Nanobody design against an N-acetyltransferase domain-containing protein

Target sequence: MSISVTTWSLEQTSPDDLRPAAGPAGDVRIVRAEVPSAEFSRFLYTAVGDDVSWRDRLALTRERWQEVVAAPGVETWVAYERGTPAGYIELAAQDGATVEIVYFGLIPAFRGRRIGGHLLSYGVARAWDLAERWPGTEPTKRVWLHTCSKDGPYAMDNYLRRGFRLFDTTIEEEL

Starting nanobody, numbered sequentially along the chain: DVQLVESGGGLVQPGGSLRLSCAASESISKGSVMAWYRQGPGEQRELVAVINSGGVTDYADSVKGRFTISRDNAKNMVYLLMSNLRPEDTAVYYCNRYYSGPWGQGTQVTVSS

The two are predicted to dock like this:
Amino acid sequence: MSISVTTWSLEQTSPDDLRPAAGPAGDVRIVRAEVPSAEFSRFLYTAVGDDVSWRDRLALTRERWQEVVAAPGVETWVAYERGTPAGYIELAAQDGATVEIVYFGLIPAFRGRRIGGHLLSYGVARAWDLAERWPGTEPTKRVWLHTCSKDGPYAMDNYLRRGFRLFDTTIEEEL
Amino acid sequence: DVQLVESGGGLVQPGGSLRLSCAASESISKGSVMAWYRQGPGEQRELVAVINSGGVTDYADSVKGRFTISRDNAKNMVYLLMSNLRPEDTAVYYCNRYYSGPWGQGTQVTVSS
Repeated sequence: MSISVTTWSLEQTSPDDLRPAAGPAGDVRIVRAEVPSAEFSRFLYTAVGDDVSWRDRLALTRERWQEVVAAPGVETWVAYERGTPAGYIELAAQDGATVEIVYFGLIPAFRGRRIGGHLLSYGVARAWDLAERWPGTEPTKRVWLHTCSKDGPYAMDNYLRRGFRLFDTTIEEEL
Repeated sequence: DVQLVESGGGLVQPGGSLRLSCAASESISKGSVMAWYRQGPGEQRELVAVINSGGVTDYADSVKGRFTISRDNAKNMVYLLMSNLRPEDTAVYYCNRYYSGPWGQGTQVTVSS
């Protein structure tokens, strides 16, 4: 039996495209993980992605995972609710003044508390000003991501509410 | 250097209004989401309103319908019109980019009968 997996690619091409979210009242802080850690990144990946079929990065060795998250222009921003990680967003600078949102999501227990829109708008703003933190990186001209039908029912709506627009759709069969 | 100057605070009675102003350098404000924050006594700093460079806004639930954020991009100014003020709005108010760097001195708002 096969299933169809739809992948949507979305982008912003101006800082004015970002529709910001003020977030929930108090108690949530977003902090950059400035010391790169494959262990912490794997924890976040697994905690956020387990119930929405995130599997691809799990194939990496610990060493390779460390290289990915420690690479220049890669940033991990973590939302904490009173000290507990609630979710994260990972950014990666690319050629052509482009920043990809590589991963974004909340740990299941923290969904539905209006944290997601805030974390996403925070992370997109960090994508737009990424060059301030990485000398030699061009000022951002484009922020993009892709998401698929396996990522759950709210992912696309969250991106659209923050001002992303669809630029590509692909459909593939998967067993 | 910090290039954010907040002003317009003061003492008002409950139900009153104030208009806060923020003069920000072009390097801070141009193309950025700008925000107003507040910090009450013994409290953590709270985001109350945000505005993108195109004028799209959002508000914390505690101030929706009472506060209005606006900006003048030509003058690098951001404003917060506060109406129907309550004692719980008493705080030092700060302007910054949505994602804070160095903070200005803030401007004190006190709502007391």

All structures and binding effects described here are computed predictions, not measurements.

Round 1. Is the Gly54→Asp variant predicted to be a poorer binder than the template (the best design so far, initially the starting nanobody)? Result: Yes, a far poorer binder. Gly54, in CDR2, only grazes target Asp16, and the edit puts a second negative charge beside that residue. Repulsion may contribute, as may the loss of glycine's compactness and flexibility.

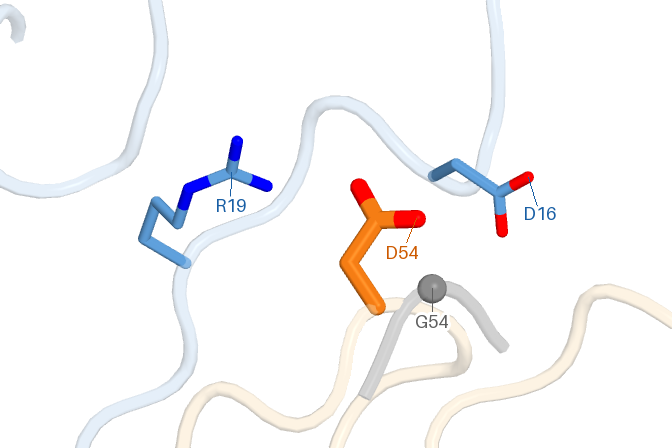
Gly54→Asp near target Asp16 and Arg19, with the old side chain gray, the new one orange and target residues blue. The close-ups each come from a single predicted structure, whose polar contacts are dashed; the discussion ignores those that don't recur across predictions.

Round 2. What is the expected binding outcome of Asn52→Arg + Tyr98→Phe? Result: Probably greatly diminished binding. In the template, CDR2's Asn52 hydrogen-bonds to the backbone of target Asp16 and Leu18. CDR3's Tyr98 lies against target His118, Ser121, Tyr122 and Ala125, hydrogen-bonding to the first two and to the Ala21 backbone. The variant cannot be placed reliably. Arginine is much longer than asparagine and phenylalanine lacks tyrosine's hydroxyl, but their effects cannot be separated.

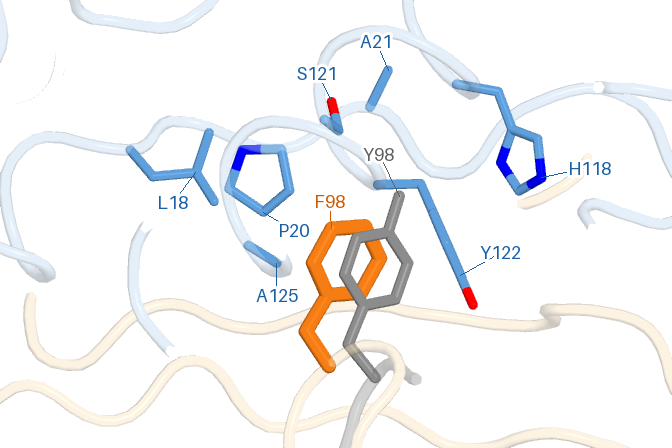
Tyr98→Phe with target Leu18, Pro20, Ala21, His118, Ser121, Tyr122 and Ala125.

Round 3. Which direction does predicted binding move with Val33→Trp + Arg97→Asp? Result: Sharply downward. Val33, in CDR1, rests on target Leu18 and Pro20, while CDR3's Arg97 forms a salt bridge with target Glu132. No dependable model of the variant complex emerges. Tryptophan could crowd the first site and aspartate could repel Glu132, so either edit may be responsible.

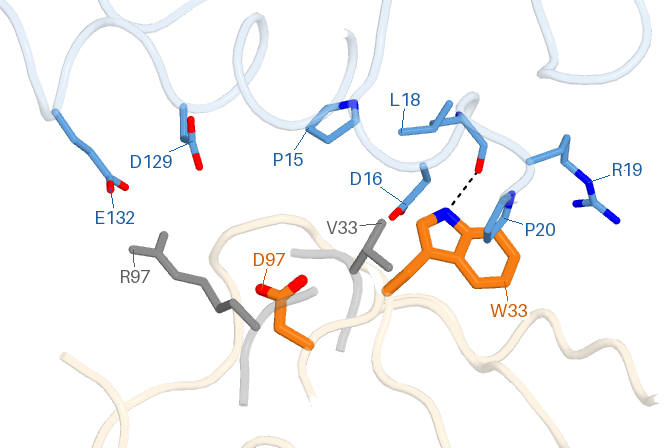
Val33→Trp + Arg97→Asp with target Leu18, Pro20, Glu132 and nearby residues.

Round 4. Is the Gly31→Ser variant predicted to be a poorer binder than the template? Result: No, it is a better binder, and becomes the template. Gly31, in CDR1, brushes target Pro15, whereas serine makes no consistent target contact. The contacts do not explain the gain, though serine might stiffen the loop.

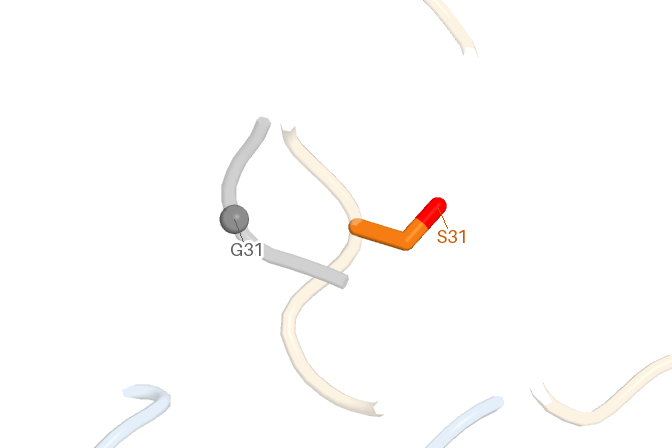
Gly31→Ser, with the old binder laid onto the new pose and no target residue close enough to draw.

Round 5. What is the expected binding outcome of Val56→Asp? Result: Probably diminished binding. CDR2's Val56 sits against target Arg19, while aspartate only skims Arg19 and Pro20 and forms no salt bridge. This suggests that nonpolar packing serves better here than an opposite charge.

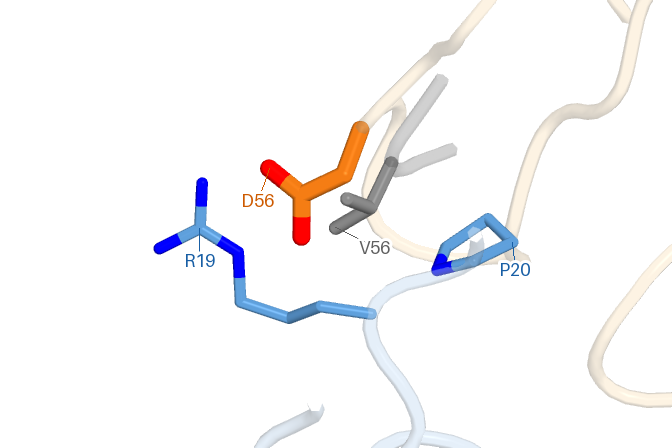
Val56→Asp beside target Arg19 and Pro20.

Round 6. Which direction does predicted binding move with Asp58→Asn? Result: Downward. Asp58, in CDR2, nestles against target Ala21 and Ala22 and hydrogen-bonds to the Ala22 backbone. Asparagine still touches Ala22 but bonds to the Pro20 backbone instead. Binder Val56 loses target Arg19 and binder Tyr98 loses target His118, despite new packing by binder Gln44 and Tyr99. A backbone NH needs a hydrogen-bond acceptor, and swapping one carboxylate oxygen for a donor group may shift the whole fit.

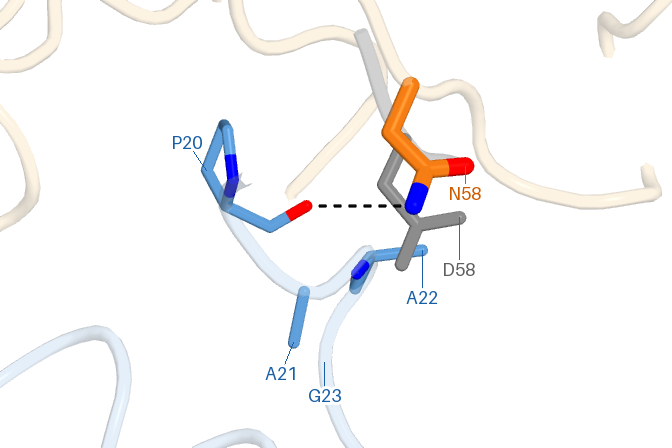
Asp58→Asn along target Pro20, Ala21, Ala22 and Gly23.

Round 7. Is the Gly54→Tyr variant predicted to be a poorer binder than the template? Result: Yes, a far poorer binder. Glycine's light touch on target Asp16 gives way to a complex too uncertain to read. Since neutral tyrosine and charged aspartate both fare badly, limited room or a backbone shape that needs glycine is a likelier explanation than charge alone.

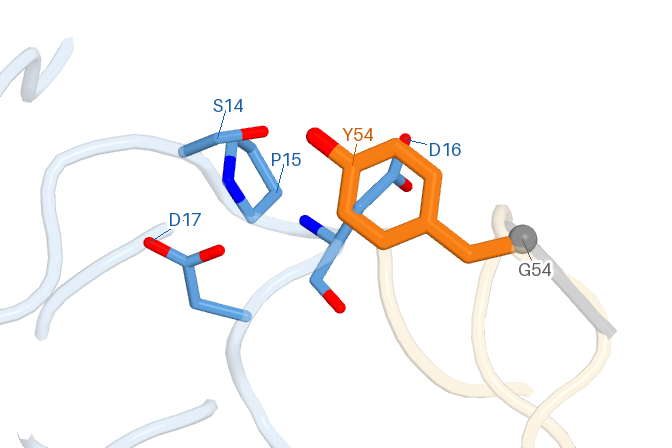
Gly54→Tyr, laid onto the earlier design's pose, near target Ser14, Pro15, Asp16 and Asp17.

Round 8. What is the expected binding outcome of Val50→Met? Result: Probably greatly diminished binding. CDR2's Val50 meets target Pro20 and Ala22, and methionine adds Ala21. However, binder Asn52 comes away from Pro20, and binder Tyr99 trades target Trp77 for Tyr122. The longer side chain may disturb a close fit that compact valine allows.

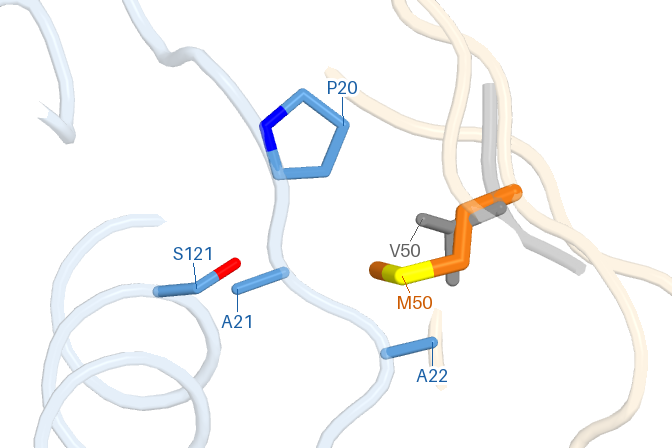
Val50→Met with target Pro20, Ala21, Ala22 and Ser121.

Round 9. Which direction does predicted binding move with Tyr99→Gly? Result: Upward, and the edit joins Ser31 in the template. Tyr99, in CDR3, leans on target Trp77 and Arg126, whereas glycine scarcely reaches Tyr122 and Arg126. Binder Asn52 also loses its bond to the target's Asp16 backbone. These losses do not account for the improvement; perhaps CDR3 settles more easily without a large side chain here.

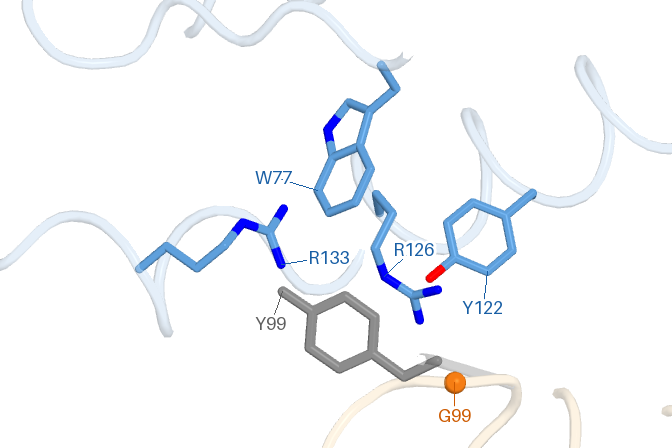
Tyr99→Gly with target Trp77, Tyr122, Arg126 and Arg133.

Round 10. Is the Asn52→Phe variant predicted to be a poorer binder than the template? Result: Yes, a far poorer binder. Asn52 now hydrogen-bonds to the backbone of target Leu18 and packs against Pro20. With phenylalanine, the binder's placement is uncertain. The ring cannot replace that hydrogen bond and is probably too bulky so near the target's main chain.

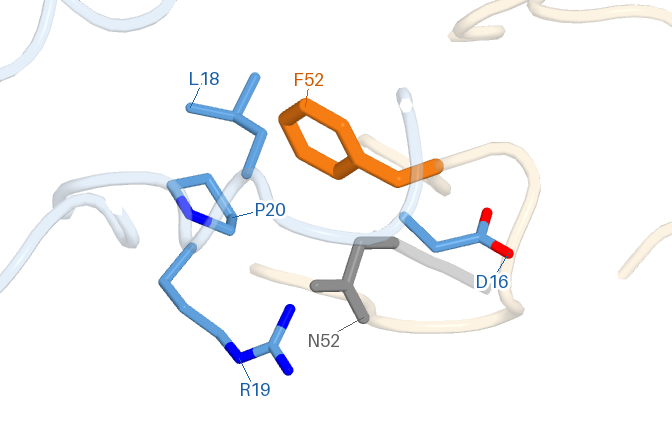
Asn52→Phe beside target Asp16, Leu18, Arg19 and Pro20.

Round 11. What is the expected binding outcome of Ile51→Phe + Ser100→His? Result: Probably diminished binding. Position 51, in CDR2, hardly meets target Pro20 with either side chain. CDR3's Ser100 hydrogen-bonds to target Asp129, while histidine lies against Arg126, Asp129 and Arg133 and bonds to Glu132 and Arg133. Binder Ser32, Asn52 and Val56 gain contacts too. The richer interface leaves the decline unexplained, and neither edit can be singled out.

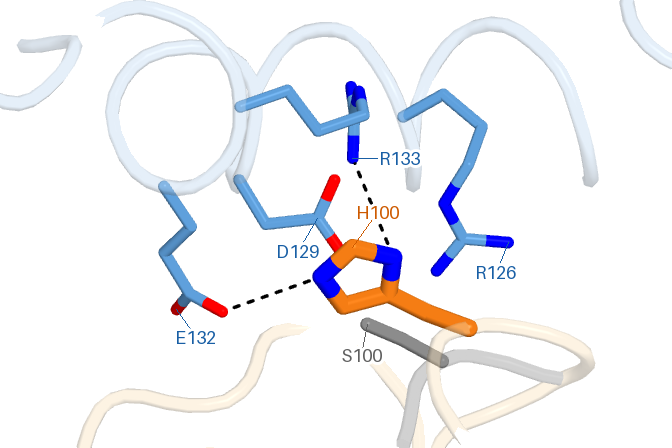
Ser100→His among target Arg126, Asp129, Glu132 and Arg133.

Round 12. Which direction does predicted binding move with Tyr98→Asn? Result: Steeply downward. Tyr98 covers the target helix at His118, Ser121, Tyr122 and Ala125 and hydrogen-bonds to Ser121 and the Ala21 backbone, while its own backbone bonds to Arg126. The variant has no trustworthy binding position. Asparagine is polar, but it probably lacks the reach and flat surface to span helix and loop.

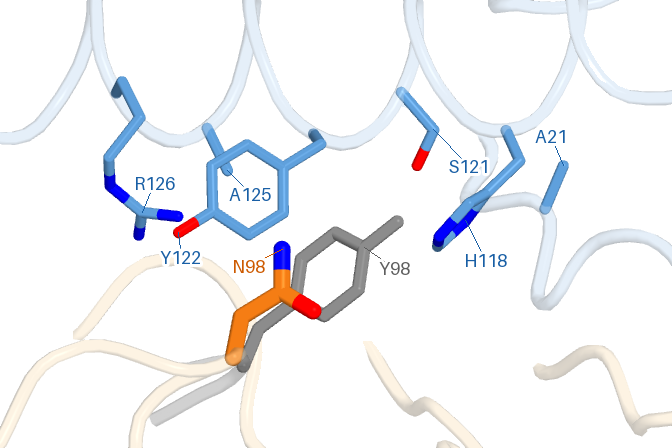
Tyr98→Asn with target Ala21, His118, Ser121, Tyr122, Ala125 and Arg126.

Round 13. Is the Asn52→Tyr variant predicted to be a poorer binder than the template? Result: Yes, a far poorer binder. Asparagine's hold on target Leu18 and Pro20 again gives way to an unresolved complex. Adding a hydroxyl does not rescue the ring. Every replacement tried here is larger than asparagine, which points to a tight site needing a short polar group.

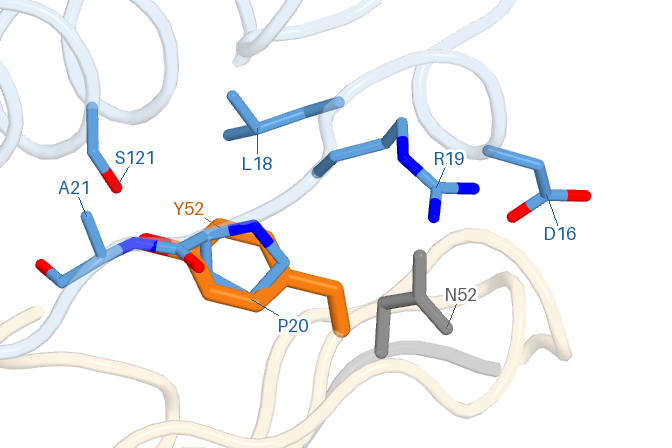
Asn52→Tyr, laid onto the earlier design's pose, with target Asp16, Leu18, Pro20 and nearby residues.

Round 14. What is the expected binding outcome of Ser53→Tyr + Tyr59→Leu? Result: Probably improved binding, and both CDR2 edits enter the template. Ser53 hydrogen-bonds to target Asp16, which tyrosine only grazes, and position 59 stays marginal to target Ala22. Elsewhere, binder Asn52 regains its bond to the Asp16 backbone, the backbone of binder Gly54 bonds to Asp16, and binder Ser31 reaches target Trp128, although binder Val33 leaves target Leu18. The benefit may come from the loops reseating, and cannot be assigned to one edit.

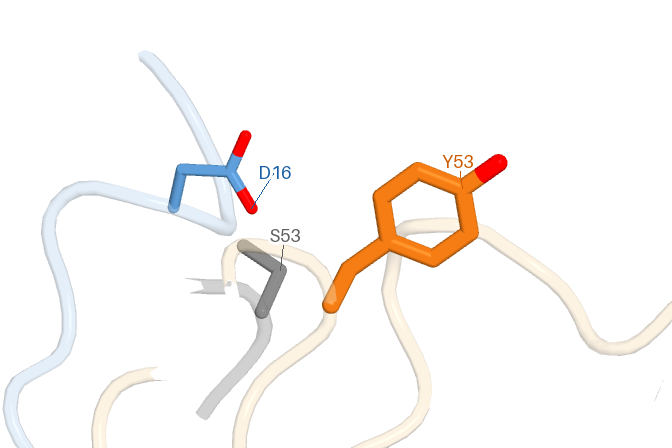
Ser53→Tyr beside target Asp16.

Round 15. Which direction does predicted binding move with Gly99→Arg? Result: Downward. Gly99 just brushes target Tyr122. Arginine forms salt bridges with target Asp129 and Glu132 but approaches the like-charged Arg126. Binder Tyr98 gains a bond to the target's Tyr122 backbone, while the Ser31, Gly54 and Val56 contacts with target Trp128, Asp16 and Pro20, respectively, disappear. Repulsion may contribute, but glycine also outperforms tyrosine, suggesting that bulk is unwelcome here.

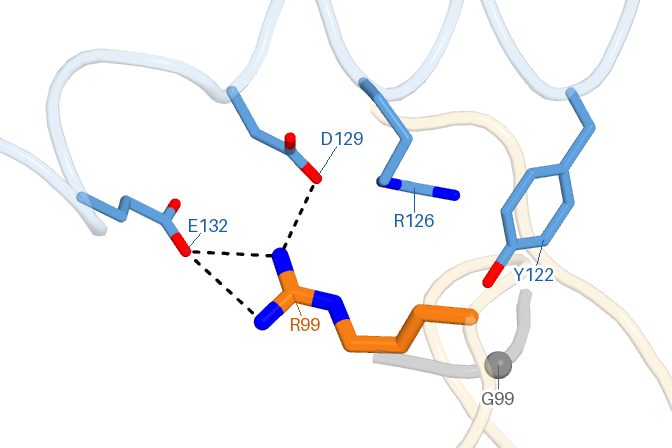
Gly99→Arg with target Tyr122, Arg126, Asp129 and Glu132.

The best design overall is the round 14 template, carrying Gly31→Ser + Ser53→Tyr + Tyr59→Leu + Tyr99→Gly. It is predicted to bind far better than the starting nanobody, with a confidently modelled interface.

Final sequence: DVQLVESGGGLVQPGGSLRLSCAASESISKSSVMAWYRQGPGEQRELVAVINYGGVTDLADSVKGRFTISRDNAKNMVYLLMSNLRPEDTAVYYCNRYGSGPWGQGTQVTVSS

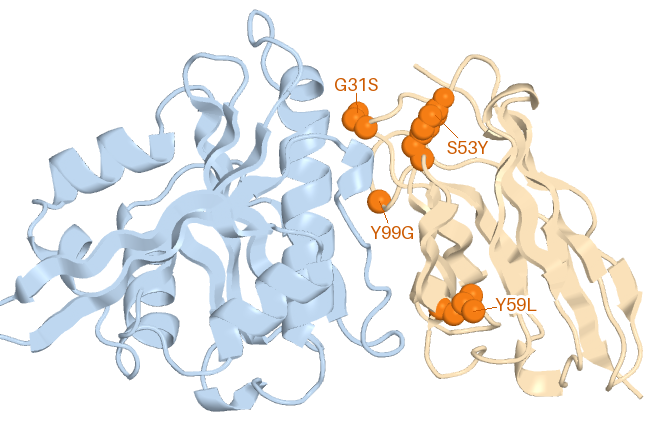
The final complex, with the target pale blue, the binder pale orange and side chains that differ from the start as orange spheres.

What does this target want from a binder? Along its Asp16 to Ala22 stretch, the predictions favor compact side chains and hydrogen bonds to the backbone. That means asparagine at binder position 52, aspartate at 58, glycine at 54, and valine at 50 and 56, with Val33 also resting on target Pro20. Against the target helix from His118 to Arg126, they favor tyrosine at binder position 98, for its ring and hydrogen bonds, followed by glycine at 99. Binder Arg97 and Asp61 keep salt bridges to target Glu132 and Arg114, though neither is tested alone. Ser31 is favored, as are Tyr53 and Leu59 as a pair, possibly through loop shape.

The predictions argue against extra bulk at binder positions 50, 52, 54 and 99, aspartate at 54 or 56, and asparagine at 58 or 98. They also caution against trusting a new contact or salt bridge without checking what it displaces.